Designing a minibinder for a DUF2938 protein

The target is a DUF2938 domain-containing protein from Rhodobacterales, and the sequence used here may be just one domain of it. Its binding site combines parts of helices with loops, offering exposed backbone, hydrophobic side chains and several lysines.

Target sequence: MDMDWTAIQQAALAGLIATGVIDLAGWARARWFGIIGPDWGLVGRWIWGLGVGRLVLRAQDKKTPAIPQERMLGWVFHYAVGIALALGFCGIDGFNWLTQPEPMVPTLYGLATVALPFCLMQPSLGAGFAARKTPNPTLARVNSLITHGVFGFGLYAGSLFLNLFQVGL

Starting binder, 66 residues: MSEKMKEVKEAVLKYGNPDSPDYDRILELIDKVKDAEDLGQYLALSFQNQQGSYDEILDLLEEEAK

In silico complex, binder last:
Amino acid sequence: MDMDWTAIQQAALAGLIATGVIDLAGWARARWFGIIGPDWGLVGRWIWGLGVGRLVLRAQDKKTPAIPQERMLGWVFHYAVGIALALGFCGIDGFNWLTQPEPMVPTLYGLATVALPFCLMQPSLGAGFAARKTPNPTLARVNSLITHGVFGFGLYAGSLFLNLFQVGL
Amino acid sequence: MSEKMKEVKEAVLKYGNPDSPDYDRILELIDKVKDAEDLGQYLALSFQNQQGSYDEILDLLEEEAK
């Protein structure tokens, strides 16, 4: 495992860029296909609840719209996870994905991270493991896979961008 | 039926699962709900983004339709 501050900064920036890429792709999918992304306000409500011992959101917790503080927390969590996953990829793949970008391995890594929403976030929001309790689990699963595949490709695209601007290893 | 509940019905028709045993019951209950702006927003999003469960949606609709 490396301790190089510059490499850590580049991985974090690539994670930030990749998260922005999935948000841009999500906006395009909503605009062109009507595919609505997660309610980050409810995610923020969930994260806030963890701090006071509430592990799962139930129906009564979800009757009211998210407040601005919950939306902000959800968006912060969203980007924090993207950065953390990029740093975690360094722990698995080293720094080659940053210095010699190629699209296959980051995309496969991104797809594998779908385990996080399937096993943690979706059950905690009442949707069940791999969204099995939702009105259309197949739709939910496909949307999650697309988002995480796009995130993984975004790690590749972020690495290309950083190399162009010589943010420098 | 309020504008919000029309939005909920459209979301159920577009994103719901017609093979679910609860599908017809949900549509029936939506027609009975009068004015539920906050709940209607949650319900529409639950079908649009798959963030809730059918059990929770039924419970909320049955209570509101009383």

At the outset, the binder meets the target mainly through its third and fourth helices and the loop between them. These face the target's Gly34 to Leu42, Ala59 to Pro65 and Leu125 to Ala140 stretches. Every structure here is computed, and every binding outcome is inferred from those models, with nothing measured. Each round makes replacements in the best binder so far, called the reference, and is compared with it.

1. What happens when p.Asn49Asp puts a charge at the end of the binder's third helix? Predicted affinity falls. Asn49 rests against target Ile36 and hydrogen bonds to the backbone of target Gly37, whereas the variant cannot be placed reliably. Aspartate has nearly the same shape but lacks the amide's hydrogen bond donor, which may be what this target loop needs.

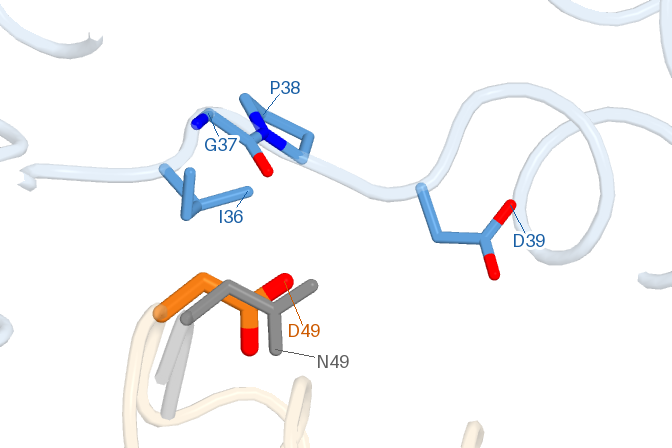
The p.Asn49Asp replacement beside target Ile36, Gly37 and Asp39, with the old side chain gray, the new one orange and target residues blue. Here and below, any dashes link polar atoms that lie close in one sampled model; only those that persist from model to model count as bonds in the text.

2. How does the binder fare with p.Lys32Glu + p.Leu45Lys + p.Gln50Phe + p.Gln51Phe, spanning its second helix, third helix and following loop? The set is predicted to weaken binding greatly. In the reference, Gln50 hydrogen bonds to target Thr134 and the backbone of Asn136, and Gln51 to the backbone of target Asp39. Phenylalanine side chains can form none of these bonds. That is a plausible cause, though the variant's uncertain placement leaves its contacts unknown.

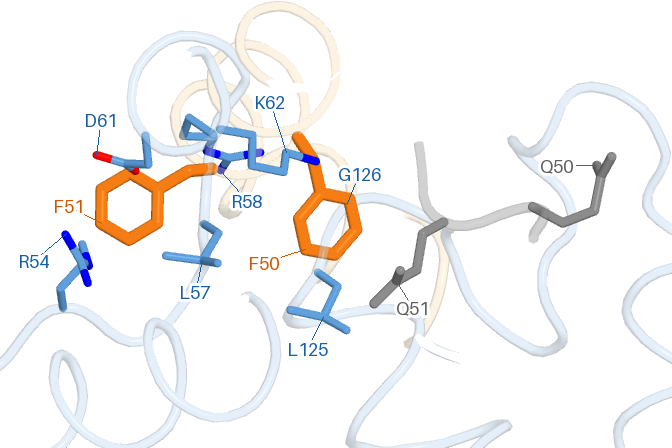
The p.Gln50Phe + p.Gln51Phe replacements, overlaid on the reference pose, with target Asp61, Lys62, Leu125 and Gly126.

3. What does p.Tyr42Gln do by exchanging a ring for an amide in the third helix? It is predicted to impair binding. Binder Tyr42 lies against target Leu42 and Lys62, and without it no dependable arrangement emerges. A broad ring probably covers leucine and the hydrocarbon stem of lysine better than a flexible, polar glutamine can.

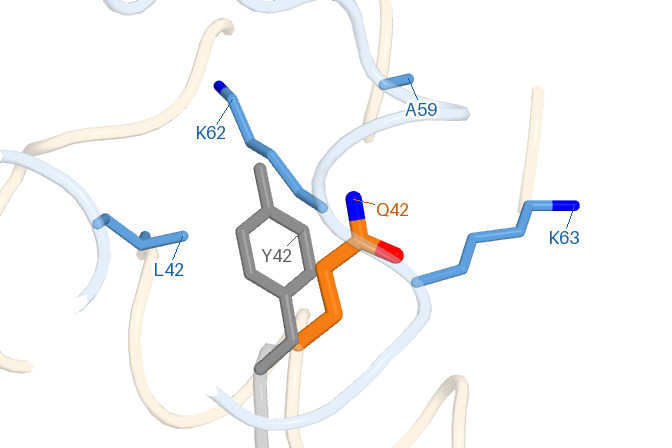
The p.Tyr42Gln replacement near target Leu42, Ala59, Lys62 and Lys63.

4. Where does p.Glu37Asp + p.Gln50Phe + p.Gln51Val + p.Ser53Asn, in the third helix and the loop beyond, take us? Predicted affinity falls, and the complex is poorly defined. Binder Glu37 has no lasting target contact, while Ser53 leans on target Lys133. Both loop glutamines again give up their hydrogen bonding groups, making them the likeliest explanation, although no replacement is tested separately.

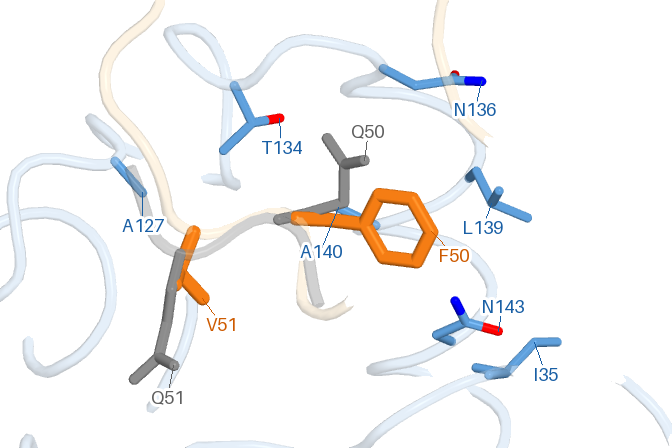
A view of p.Gln50Phe + p.Gln51Val with target Thr134, Asn136, Leu139 and Ala140.

5. What if the changes are scattered along the chain, as in p.Asn17Asp + p.Tyr23Leu + p.Glu56Tyr + p.Glu64Phe? Together they are predicted to weaken binding. Of these binder positions, only Glu56 in the fourth helix is firmly engaged, touching target Ala59 and forming a salt bridge with target Lys62. Tyrosine removes that charge, which may matter, but the model gives no trustworthy picture of the new interface.

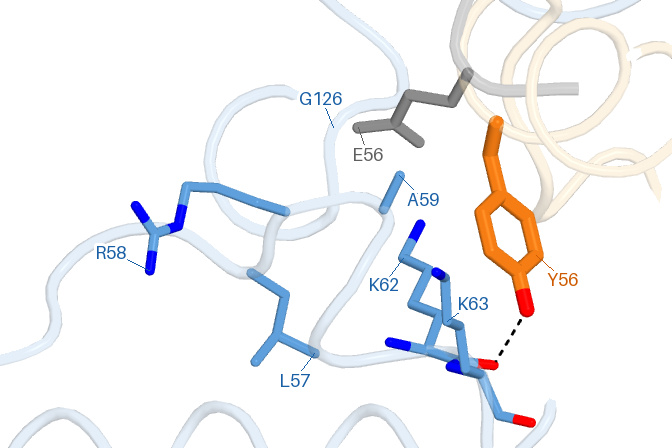
The p.Glu56Tyr replacement with target Arg58, Ala59, Lys62 and Lys63.

6. Which way does p.Asn17Asp + p.Gln50Tyr + p.Gln51Leu + p.Leu60Asp, in the loops and fourth helix, move the prediction? Predicted affinity falls steeply, with no settled placement. Binder Leu60 normally touches target Ala59 and Lys63, and an acid beside a lysine seems reasonable. Any effect it has is mixed with those of a bulky ring at position 50 and a nonpolar side chain at 51, which probably disrupt the glutamines' hydrogen bonds.

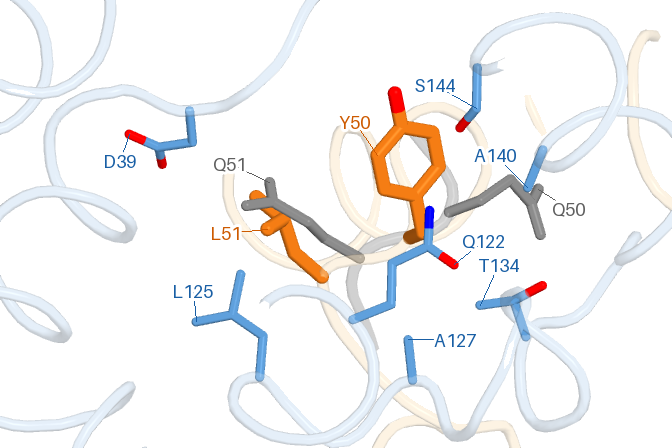
The p.Gln50Tyr + p.Gln51Leu replacements among target Asp39, Leu125, Thr134 and Ala140.

7. What should we expect from p.Gln51Met + p.Gly52Asp + p.Ser53Tyr + p.Leu60Tyr, mostly in the loop before the fourth helix? The combination is predicted to impair binding severely. Methionine cannot reproduce the side-chain bond from Gln51 to target Asp39. Binder Gly52 only grazes target Lys133 to Pro135, but glycine permits turns that other residues resist. Added bulk may therefore distort the loop, though the resulting complex is too uncertain to show it.

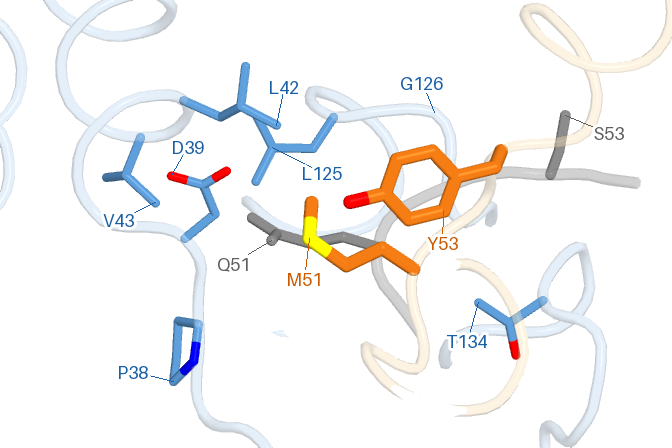
A view of p.Gln51Met + p.Ser53Tyr with target Asp39, Leu42, Leu125 and Gly126.

8. How does p.Tyr15Ser + p.Tyr42Asp + p.Gln48Trp + p.Gln51Lys compare with the reference? Predicted affinity falls a long way. Tyr15, in the binder's first helix, hydrogen bonds to the backbone of target Gly34, and Gln48, in the third, meets target Ile36. Those residues go along with the Tyr42 ring and the Gln51 amide. Disturbing so much of the interface at once may explain why no clear binding mode remains.

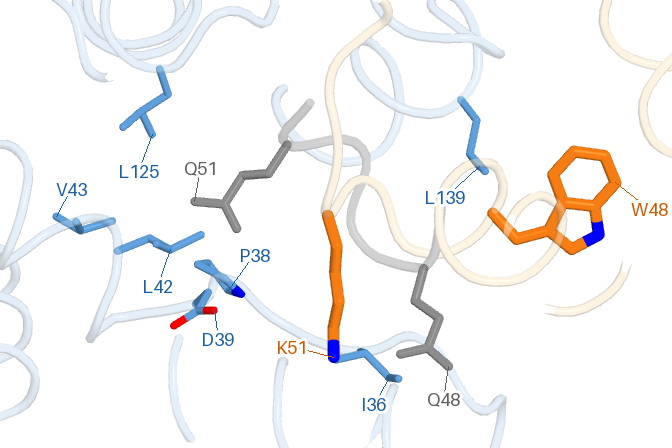
The p.Gln48Trp + p.Gln51Lys replacements near target Ile36, Pro38, Asp39 and Leu125.

9. And what comes of p.Lys14Ser + p.Tyr42Asn + p.Ser46Glu + p.Gln50His? This set is predicted to weaken binding sharply, leaving the binder's position unresolved. Its Lys14 has no regular partner, and its Ser46 only skims target Pro135. Suspicion falls instead on the loss of the Tyr42 ring, as in round 3, and on His50, which can hydrogen bond but differs from glutamine in reach and geometry.

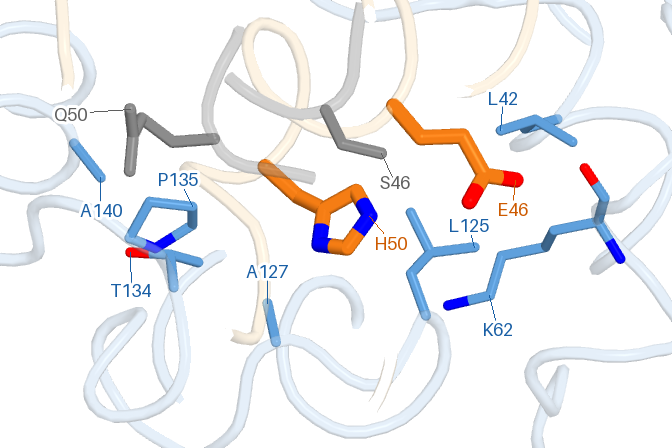
The p.Ser46Glu + p.Gln50His replacements, overlaid on the reference pose, with target Thr134, Pro135 and Ala140.

10. What difference does p.Phe47Tyr make by adding a hydroxyl in the third helix? It is predicted to improve binding, and this variant becomes the reference. Both rings sit against target Pro135, a common pairing of aromatic and proline surfaces. Elsewhere, binder Ser53 loses its steady contact with target Lys133. The hydroxyl might suit a partly exposed position, but the contacts do not explain the gain.

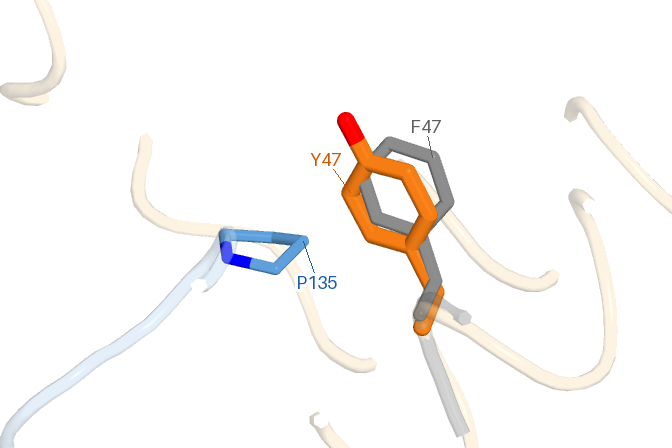
The p.Phe47Tyr replacement beside target Pro135.

11. With Tyr47 carried forward, what follows from p.Tyr15Phe + p.Gln51Ser + p.Glu56Gln + p.Leu60Tyr? Predicted affinity falls sharply, and the new contacts cannot be read reliably. Binder Phe15 lacks the hydroxyl for bonding to target Gly34, Ser51 is probably too short to reach target Asp39, and Gln56 cannot form a salt bridge with target Lys62. Modest chemical changes may add up here, alongside a bulkier residue at position 60.

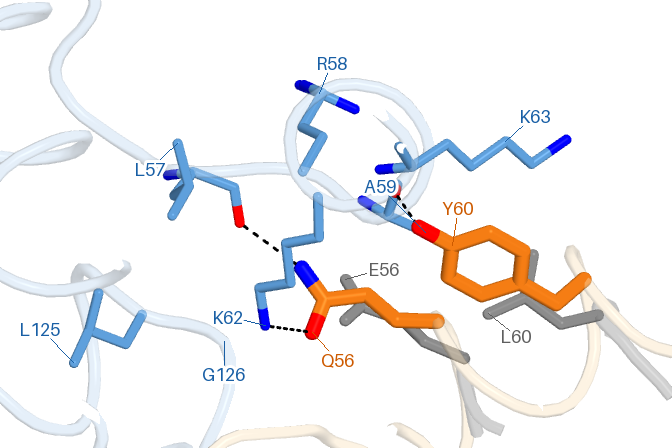
A view of p.Glu56Gln + p.Leu60Tyr with target Ala59, Lys62 and Lys63.

12. How does the third helix respond to p.Gln41Pro? The replacement is predicted to impair binding. Neither residue keeps a contact with the target, so the effect is presumably indirect. Proline lacks a backbone amide hydrogen and restricts the chain's shape, so it may disturb the helix that presents the binder's Tyr42 and Tyr47.

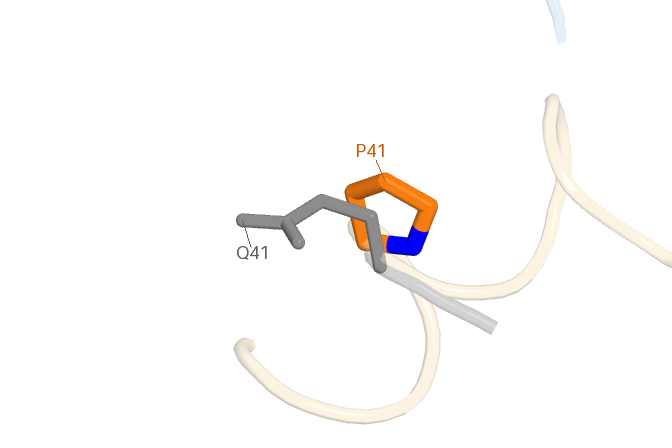
The p.Gln41Pro replacement, with no target residue near enough to be drawn.

13. What about p.Leu39Ile + p.Ser53Asn + p.Glu56Asp + p.Leu60Glu, running from the third helix into the fourth? Predicted affinity rises greatly, and all four replacements enter the reference. Binder Glu60 forms a salt bridge with target Lys63, where leucine merely lay against it and Ala59. Ile39 settles onto the same lysine, which Leu39 only brushed, and Asn53 gains a hydrogen bond to the backbone of target Gly126. The shorter Asp56 still touches target Ala59 but gives up the salt bridge to Lys62. Elsewhere, the backbones of binder Gly16 and Gln51 gain bonds to target Asn136 and Lys62 respectively, Gln51 reaches target Leu42, and binder Asn49 slips away from target Ile36. Better pairing around target Lys63 probably contributes, but no single replacement can take the credit.

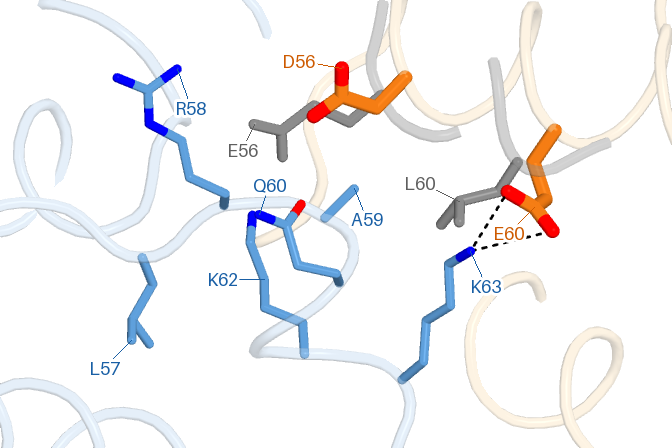
The p.Glu56Asp + p.Leu60Glu replacements with target Ala59, Lys62 and Lys63.

14. On this reference, what is the effect of p.Tyr47Phe + p.Gln48Lys + p.Gln50Gly + p.Gln51Lys, where the third helix meets the loop? The set is predicted to weaken binding greatly, and no convincing complex results. Glycine removes the side chain that bonds to target Thr134 and Asn136 and lies against Leu139 and Ala140. Binder Lys51 might seem a match for target Asp39, but the glutamine it replaces bonds to that residue's backbone, so an opposite charge need not help.

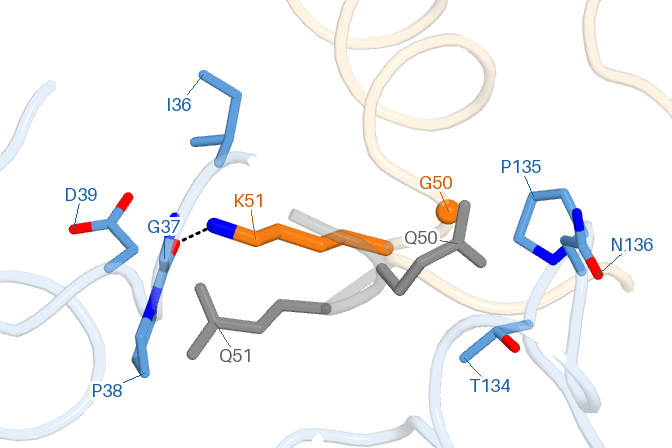
A view of p.Gln50Gly + p.Gln51Lys with target Pro38, Asp39, Thr134 and Asn136.

15. What results when p.Ile39Phe + p.Tyr47Phe + p.Gln51Phe + p.Tyr54Glu redistributes the binder's aromatic rings? Predicted affinity falls steeply. Phe51 nestles among target Pro38, Asp39, Leu42, Val43, Met121 and Leu125, but the hydrogen bond to Asp39 is gone. Binder Gln50 also loses its bonds to target Thr134 and Asn136, Tyr15 leaves target Leu139, and Phe39 fails to hold target Lys63. Phe47 and Glu54 still touch target Pro135, and Glu54 keeps the backbone bond to target Lys133. Wider hydrophobic contact apparently cannot repay the combined losses.

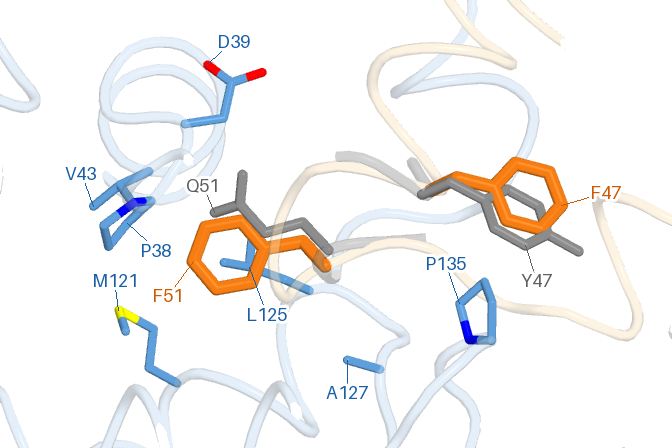
The p.Tyr47Phe + p.Gln51Phe replacements among target Pro38, Val43, Met121, Leu125 and Pro135.

16. How do the loops and third helix take p.Asn17Phe + p.Tyr47Leu + p.Asn49Tyr + p.Asn53Gln? These replacements are predicted to impair binding heavily. In the reference, Asn17 touches target Asn136, Tyr47 covers target Pro135, and Asn53 bonds to target Gly126. The variant's placement is doubtful, so we can only infer that new rings crowd the target's loops, leucine covers the proline less well, or the longer amide misses its partner.

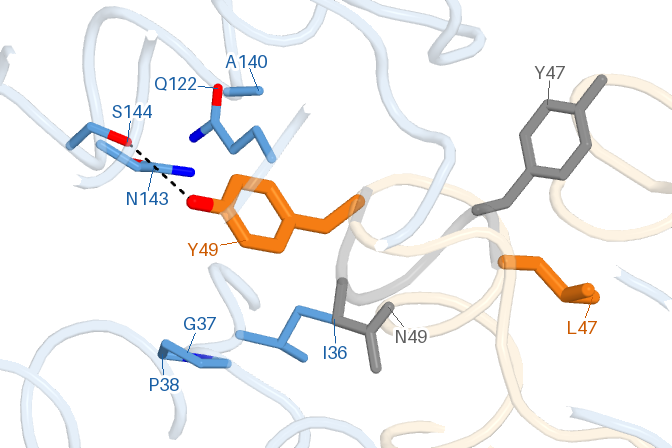
The p.Tyr47Leu + p.Asn49Tyr replacements with target Ile36, Gly37, Pro38 and Ala140.

17. What does p.Ser46Phe + p.Tyr47Leu + p.Tyr54Trp + p.Ile57Val do across the third and fourth helices? Predicted affinity falls far below that of the reference. Binder Tyr47, Tyr54 and Ile57 gather around target Pro135, with Ser46 at the edge. All four change size or shape, and the model no longer finds a secure fit. This suggests that the cradle for the proline depends on shape as well as hydrophobicity.

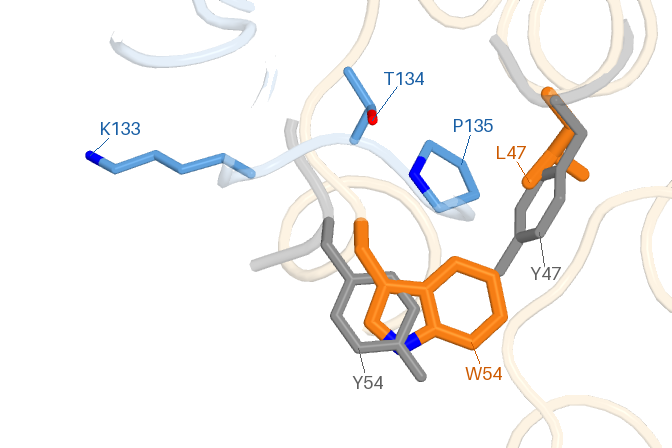
A view of p.Tyr47Leu + p.Tyr54Trp with target Lys133, Thr134 and Pro135.

18. Where does p.Tyr15Gln + p.Gln48Ala + p.Gln50Ser + p.Gly52Ser leave the binder? The combination is predicted to weaken binding severely, with no reliable bound arrangement. The reference's Tyr15 reaches target Gly34 and Leu139, its Gln48 meets target Ile36, and its Gln50 bonds to target Thr134 and Asn136. Shorter side chains probably fall short of these partners, while serine at position 52 may restrict the loop.

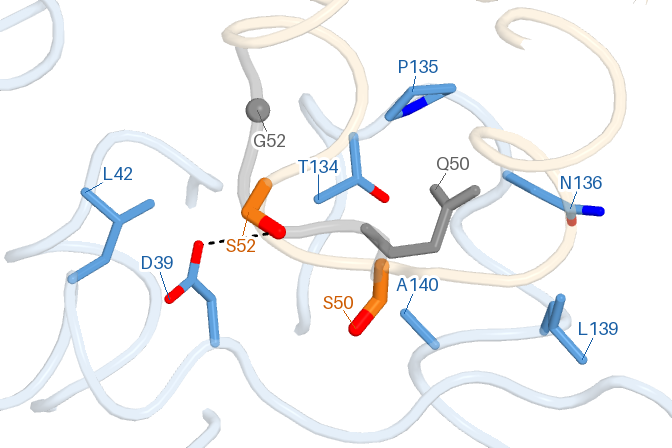
The p.Gln50Ser + p.Gly52Ser replacements near target Thr134, Pro135, Asn136 and Leu139.

The best design overall comes from round 13 and carries p.Leu39Ile + p.Phe47Tyr + p.Ser53Asn + p.Glu56Asp + p.Leu60Glu. Its interface is modelled with confidence, and its predicted affinity is far above that of the starting binder.

Final sequence: MSEKMKEVKEAVLKYGNPDSPDYDRILELIDKVKDAEDIGQYLALSYQNQQGNYDDILDELEEEAK

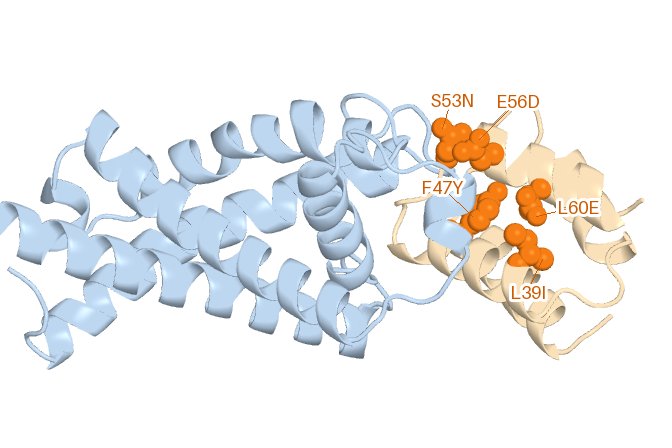
The whole final complex, with the target pale blue, the binder pale orange and side chains that differ from the start as orange spheres.

What, then, does this target want from a binder? The predictions favor a polar loop that hydrogen bonds to exposed backbone: binder Gln50 to target Asn136, Gln51 to target Asp39, and Asn53 to target Gly126. Every variant that replaces Gln50 or Gln51 has lower predicted affinity, although neither is ever changed alone. Nearby, the models favor keeping binder Tyr15 for target Gly34, Gln48 for target Ile36, and a neutral asparagine over aspartate at position 49.

Around that loop, the predictions favor well-fitted rings and hydrocarbon side chains. Binder Tyr47, Tyr54 and Ile57 enclose target Pro135, with tyrosine preferred to phenylalanine at 47. Binder Tyr42 lies along target Lys62 and Lys63, and the latter lysine also receives a nonpolar contact from Ile39 and an opposite charge from Glu60, a pairing supported only as part of a larger set. The predictions argue against proline at binder position 41, removing the ring at 42, reshaping the whole proline cradle at once, and trading the loop's glutamines for hydrophobic, charged or very short side chains.